# A nanobody against oligo-1,6-glucosidase

A phenylalanine on a β-strand lay at the centre of this site, with other aromatic and aliphatic side chains around it and polar loops at the edges. The target was an oligo-1,6-glucosidase from a bioreactor metagenome, possibly a single domain of it, and the binder was a nanobody. All structures and binding effects here came from computation rather than experiment.

Target sequence: MSHYKHLIRLRKAQPVYAEGTFELILKNHPQVFAYLRKSDTKQVLVLTNLSRNPCQVDLPTRVANKKWQLLSTNTADMPAVAKRLQMQPYDAWVFEEIG

Starting nanobody: QVQLVESGGGLVQAGDSLRLSCAASGRISSDYLLAWFRQAPGKEREFVAAIPWGVDSAYYADSVRGRFTISKDNAKNTVNLRMNSLKSEDTAIYYCAAVSLLRPPPLLNPRDYDYWGQGTQVTVSS

Modelled complex:
Amino acid sequence: MSHYKHLIRLRKAQPVYAEGTFELILKNHPQVFAYLRKSDTKQVLVLTNLSRNPCQVDLPTRVANKKWQLLSTNTADMPAVAKRLQMQPYDAWVFEEIG
Amino acid sequence: QVQLVESGGGLVQAGDSLRLSCAASGRISSDYLLAWFRQAPGKEREFVAAIPWGVDSAYYADSVRGRFTISKDNAKNTVNLRMNSLKSEDTAIYYCAAVSLLRPPPLLNPRDYDYWGQGTQVTVSS
Repeated sequence: MSHYKHLIRLRKAQPVYAEGTFELILKNHPQVFAYLRKSDTKQVLVLTNLSRNPCQVDLPTRVANKKWQLLSTNTADMPAVAKRLQMQPYDAWVFEEIG
Repeated sequence: QVQLVESGGGLVQAGDSLRLSCAASGRISSDYLLAWFRQAPGKEREFVAAIPWGVDSAYYADSVRGRFTISKDNAKNTVNLRMNSLKSEDTAIYYCAAVSLLRPPPLLNPRDYDYWGQGTQVTVSS
């Protein structure tokens, strides 16, 4: 419940969540839906593991090399962006670029 | 505002195929995600498949991967779900849903979607 209230507040408080452009990444990953939302000043990275199976994600270097801060996760875990990530079943993560 | 109307449900035998259609009214922008969810009796609504309106990548729940195909027709403003090799476990009300990808959704949760159709019943007898 609190996760969804947090996401609603993010939509209201962040211009990128209300405005900006969309770019799909990891297009060939069979389990992970991932994308960037971009504005003139910030990017947001969204990743969701759609499977009951854990998986590994290799992020594009251009994404992995930026600095990110976790905004939201659907579990108690505190993931951080890295070139290679381990996602548990149904993990859903939102990161905001730190400028 | 987007209105969604599902069609194509019905009663079929296990092993059969069925095609669902979701007609959208109004213009769908390229940053929208269209999805199918389903709800079996006594269970919570669960994710089935999704397709971003602006690109050709499709996403599936484990239970349907390899059997179901989501597709879209941008000119007709429709999203379709072709269901092959149906099983009794696929019996459910199937819902079409939509949300803008400019919002931060965990895509599996029904609460993340802004627009919903009324649903179409699929019943698979053994």

Numbering runs sequentially along each chain, not by an antibody scheme. The central phenylalanine, target F33, was initially covered by binder L33, Y59, L101 and L107. Each step made substitutions in the reference, the best nanobody up to that point.

## CDR3 and the aromatic patch

Step 1 changed L to I at position 101, R to S at 103 and R to Q at 111, and predicted binding was reduced. In CDR3, L101 had rested against target F22, F33 and Y35, whereas isoleucine reached only F22. S103 gained a backbone hydrogen bond to target Y35, and position 111 had no stable contact either way. Isoleucine branches closer to the backbone and may have fitted the aromatic patch less well. The starting design remained the reference.

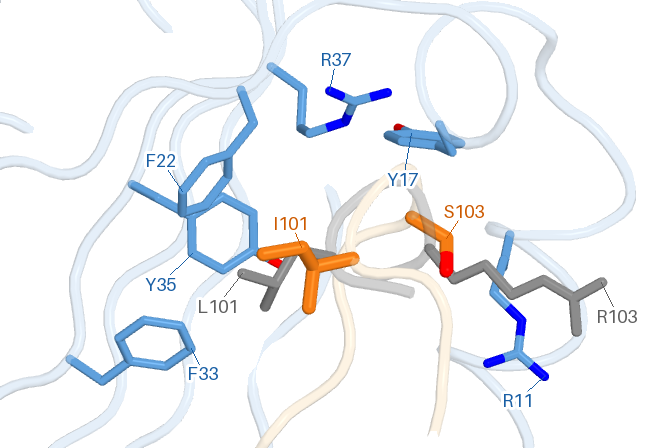
L to I at 101 and R to S at 103 near target F22, F33 and Y35, with old side chains gray, new ones orange and target residues blue. These views use one predicted model apiece and draw its polar contacts as dashes; the text goes by what most predictions agree on, which may be fewer bonds.

## The CDR2 and CDR3 surface

Step 2, with P to F at position 52, P to G at 106 and N to L at 109, was computed to be strongly unfavorable. The variant could not be placed reliably on the target. P52 had only grazed target F22 and F33, and the other two made no lasting contact, so removing two prolines may have upset the loop shapes.

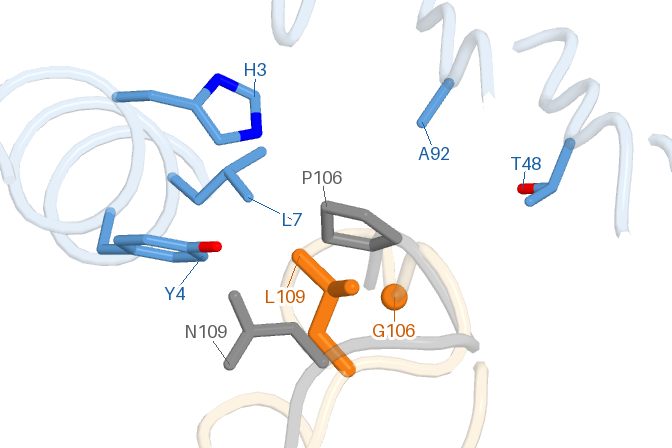
P to G at 106 and N to L at 109, overlaid on the earlier pose near target L7, T48 and A92.

Step 3 combined L to W at position 33, Y to D at 59 and L to I at 102. Predicted binding fell sharply, and no dependable binding mode emerged. Binder L33 and Y59 had both covered target F33, while L102 had lain against target G20 and T21. A charged aspartate seemed ill suited to replacing a ring on a hydrophobic surface, although any of the three could have been responsible.

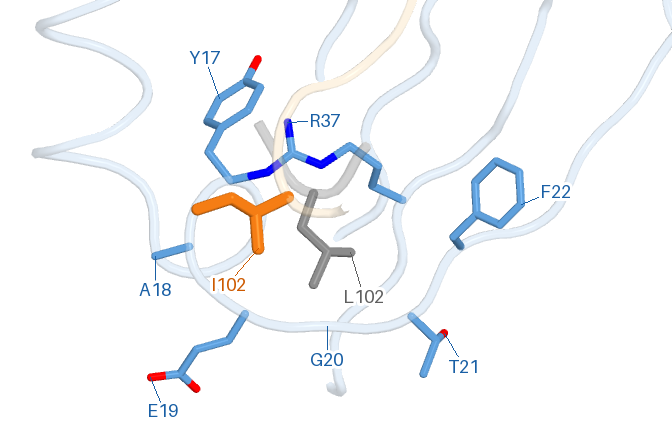
L to I at 102, overlaid on the earlier pose beside target G20, T21 and R37.

In step 4, P to D at position 52, Y to R at 59 and L to D at 102 were expected to hurt badly. The placement was again uncertain. All three put charges where uncharged side chains had met the target, plausibly at a high cost in lost hydration.

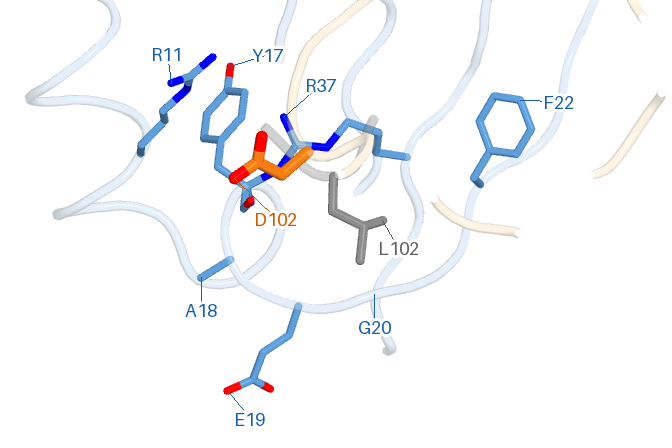
L to D at 102, superposed on the earlier pose near target A18, E19 and R37.

Step 5 changed Y to V at position 59, L to V at 101 and P to Y at 106, which was predicted to destabilize the complex greatly. No trustworthy pose was found. The short valines may have covered target F33 less fully than Y59 and L101 had. None of these four variants was kept.

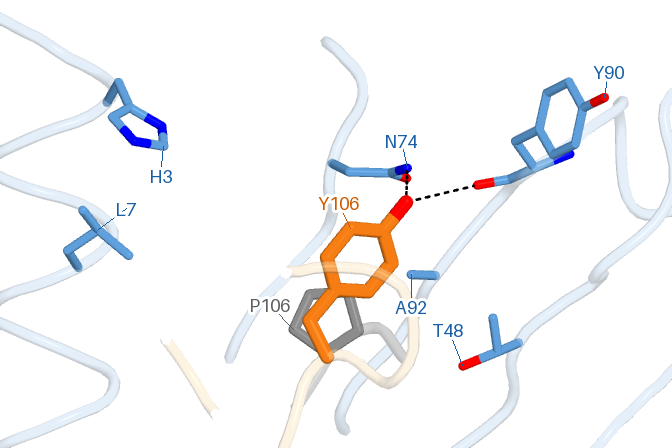
P to Y at 106 near target T48, Y90 and A92.

## Around target Y35 and R37

With S to R at position 30 and P to V at 105, step 6 improved predicted binding. R30, in CDR1, only brushed target F22. P105 had made glancing contacts, whereas V105 formed a backbone hydrogen bond to target Y35, as did L101, which lost its contact with target F33. Unlike proline, valine has a backbone NH to donate, which may have helped the loop engage the strand. Both substitutions entered the reference, their contributions unseparated.

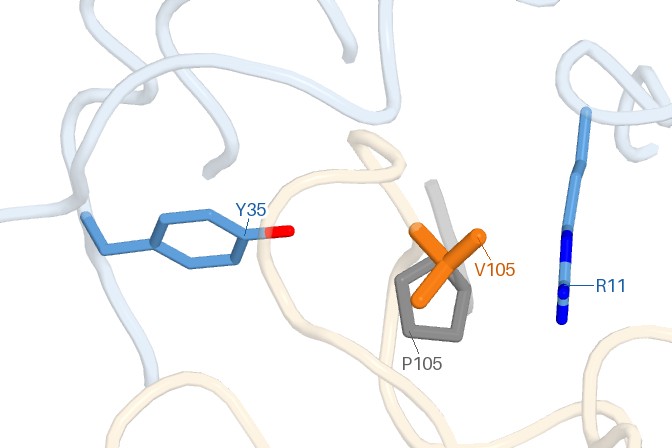
P to V at 105 beside target R11 and Y35.

Step 7 introduced D to Y at position 31, L to T at 102 and R to T at 111, and was computed to be very unfavorable. Y31 touched target F22 as aspartate had, while position 111 lost only a faint contact. T102 kept the backbone bond to target R37 but gave up leucine's contacts along target A18 to T21. L101 also lost its bond to target Y35. Threonine was perhaps too small and polar to cover that stretch.

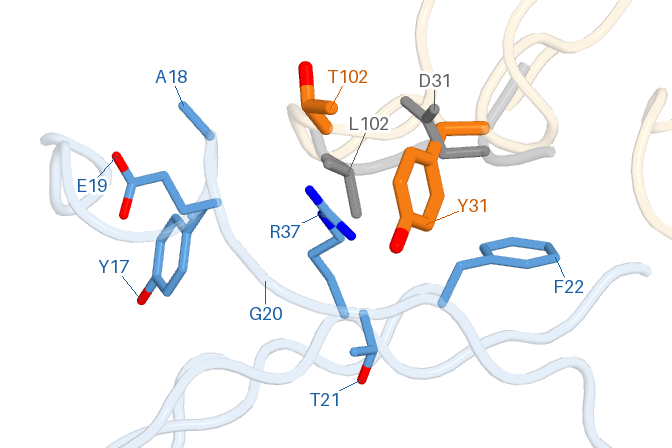
L to T at 102 and D to Y at 31, with target A18 to F22 and R37.

For step 8, L to R at position 102, V to I at 105 and D to T at 114 greatly reduced predicted binding. R102 made a main-chain hydrogen bond with target Y17 but left the A18 to T21 stretch and sat near target R37, a probable source of repulsion. I105 preserved the bond to target Y35, and position 114 stayed out of contact.

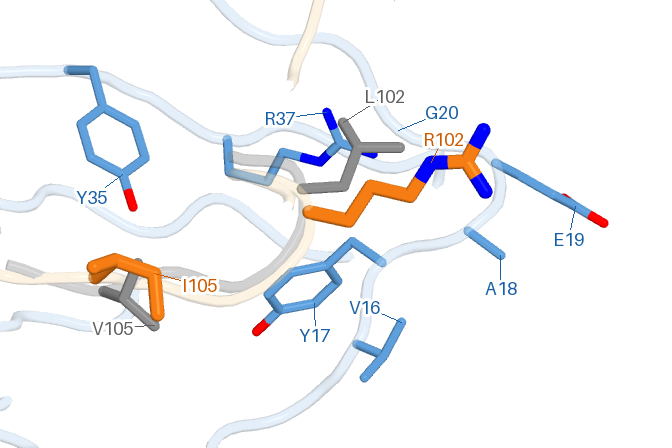
L to R at 102 and V to I at 105 near target Y17, Y35 and R37.

Step 9 made R to G at position 30, L to I at 101 and D to G at 114, a set expected to hurt considerably. I101 again reached only target F22, losing both the side-chain contact and the backbone bond with target Y35. Neither glycine touched the target, though both could have loosened their loops.

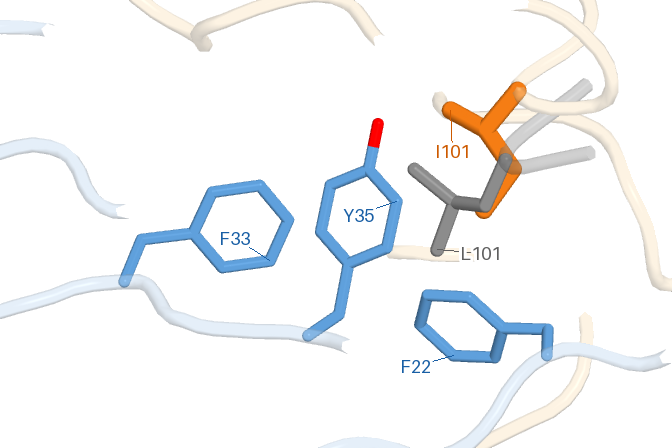
L to I at 101 against target F22, F33 and Y35.

Y to S at position 59 and L to D at 102, in step 10, were predicted to be strongly destabilizing. The nanobody shifted, and serine scarcely reached target F33 and L50, which tyrosine had covered. D102 formed a salt bridge with target R37, as did binder D31, but these apparently could not repay the lost packing and backbone bonds.

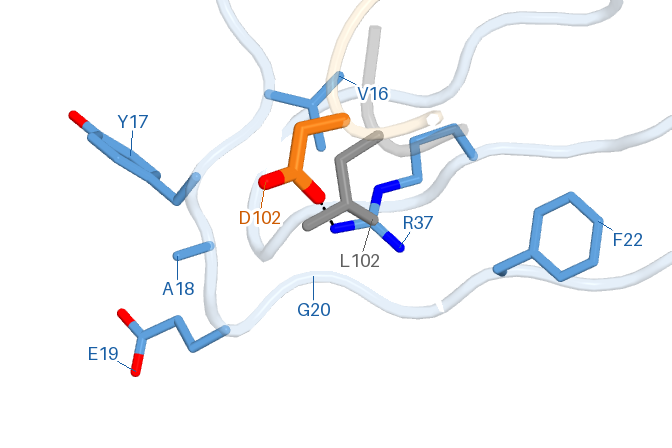
L to D at 102 near target G20, F22 and R37.

Step 11 changed L to P at position 101, L to F at 102 and L to F at 107. Predicted binding was much reduced, and the complex could not be modelled with confidence. Proline removed the backbone NH of a residue that had bonded to target Y35. The phenylalanines may have been too bulky, including at 107, where leucine had met target F33 and L50. The step 6 design remained the reference.

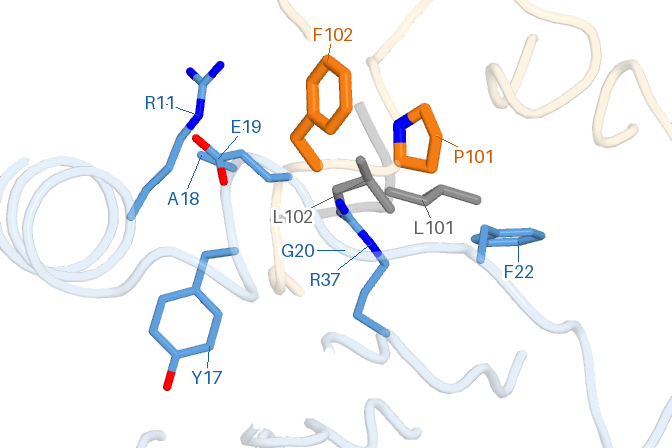
L to F at 102 and L to P at 101 near target Y17, F22 and R37.

## The middle of CDR3 and its neighbours

Step 12, with S to N at position 57, P to L at 104 and P to S at 106, was computed to be favorable. In CDR2, N57 settled against target L24 and K27, which serine had hardly reached. P104 had faced target L10, Y17 and V44, whereas L104 met target F33 and made backbone bonds to Y35 and R37. S106 touched the target only lightly, and L101 regained target F33 and bonded to R37. Replacing the prolines may have let CDR3 follow the strand more closely. All three were carried forward.

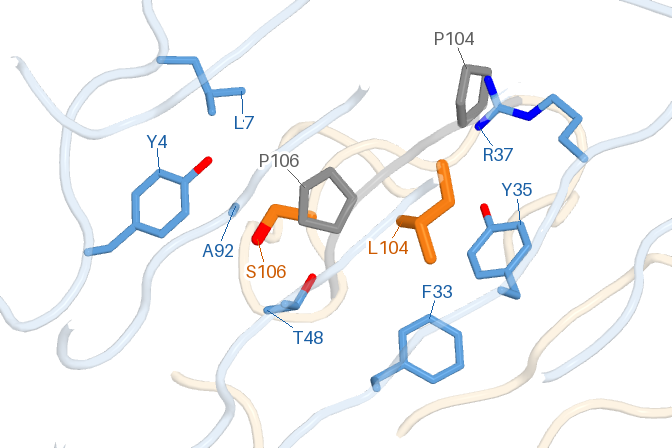
P to L at 104 and P to S at 106, with target F33, Y35, R37 and A92.

In step 13, L to A at position 33, S to D at 100 and R to N at 103 were expected to help. A33 gave up leucine's contact with target F33, D100 made no stable contact, and N103 left target V16 to graze R37. The pose shifted, with L104 now packing against target Y35 but losing its bond to it. The contacts did not clearly explain the gain, although less positive charge near target R37 may have contributed. This became the reference.

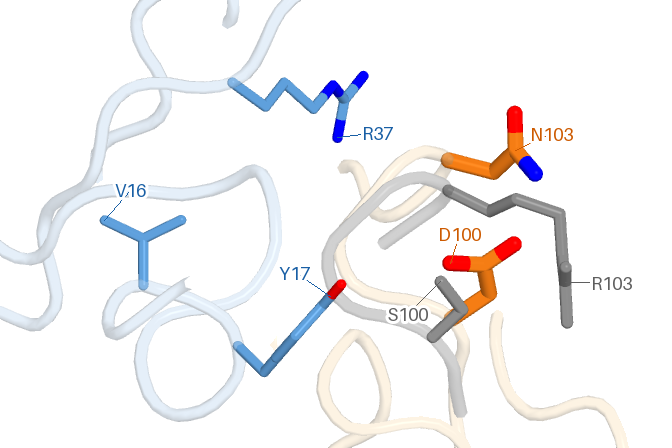
R to N at 103 and S to D at 100 near target V16, Y17 and R37.

Step 14 changed D to P at position 31, L to I at 101 and L to I at 104, and predicted binding dropped steeply. P31 lost aspartate's hydrogen bond to target T21. In a shifted pose, I101 kept only target F22, losing F33, Y35 and its backbone bonds. I104 touched target F33 and traded its bond to R37 for one to Y35, which seemingly did not compensate.

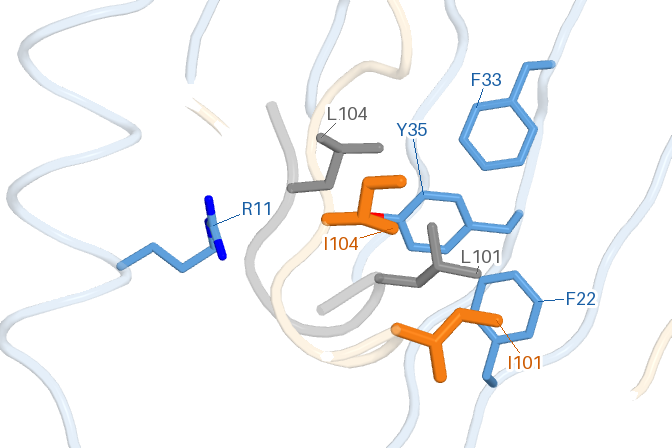
L to I at 104 and at 101 near target F22, F33 and Y35, with the old binder overlaid on the new pose.

## The surface around target F22 and L24

G to M at position 54, V to W at 55 and Y to V at 59 made step 15 strongly unfavorable in the computation. M54 found no steady partner, W55 added target K27 to valine's contacts with F22 and L24, and V59 still touched target F33 and L50. The contacts did not account for the loss, which might have reflected a smaller surface at 59 or strain from replacing glycine.

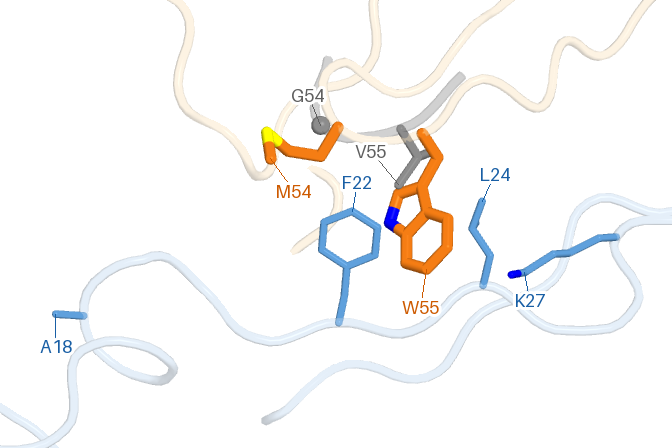
V to W at 55 and G to M at 54 beside target F22, L24 and K27.

Step 16 paired G to R at position 54 with L to V at 101, and was predicted to destabilize the complex markedly. R54 gained contact with target F22, but the nanobody shifted. V101 kept target F22 and the backbone bond to Y35 while losing the packing on F33 and Y35 and the bond to R37. Valine was probably too short to span the patch.

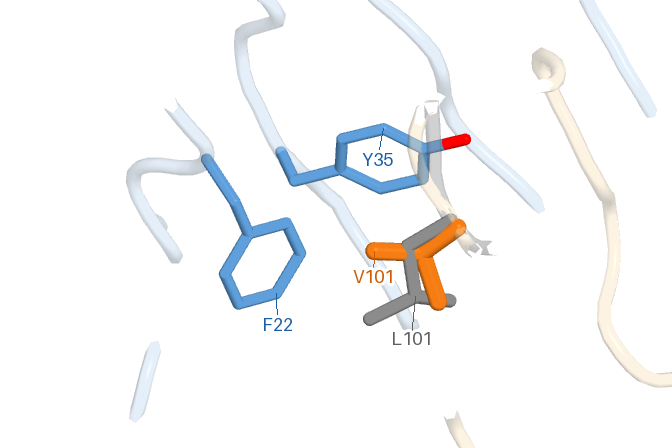
L to V at 101 near target F22 and Y35, with the old binder overlaid on the new pose.

## The whole interface

The best design came from step 13 and carried the substitutions of steps 6, 12 and 13. Its interface was modelled confidently, and its predicted binding was greatly improved over the start.

Final nanobody: QVQLVESGGGLVQAGDSLRLSCAASGRISRDYALAWFRQAPGKEREFVAAIPWGVDNAYYADSVRGRFTISKDNAKNTVNLRMNSLKSEDTAIYYCAAVDLLNLVSLLNPRDYDYWGQGTQVTVSS

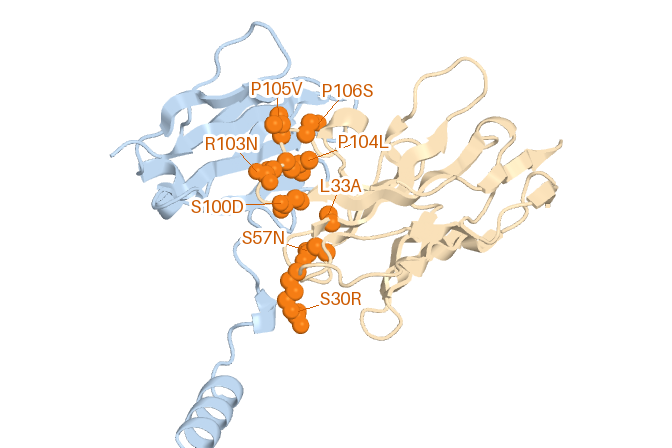
The final complex, with the target pale blue, the binder pale orange and side chains changed from the start as orange spheres.

The predictions favored hydrophobic cover of the target's strands: binder L101 across target F22, F33 and Y35, Y59 and L107 on target F33 and L50, and L108 on target T48, L50 and Y90. They also favored non-proline residues at 104 to 106, with L101, L102 and L104 making backbone bonds to target R37 and L101 also to Y35. At the rim, polar side chains supplied hydrogen bonds, from binder D31 to target T21, D62 to target S51 and R52, and R65 to target P30.

The substitutions to avoid, by these predictions, were β-branched residues or proline at 101, small or charged residues at 59, and replacements of L102, even one offering a salt bridge. Each was tried only alongside other substitutions, so these preferences were inferred from recurring patterns.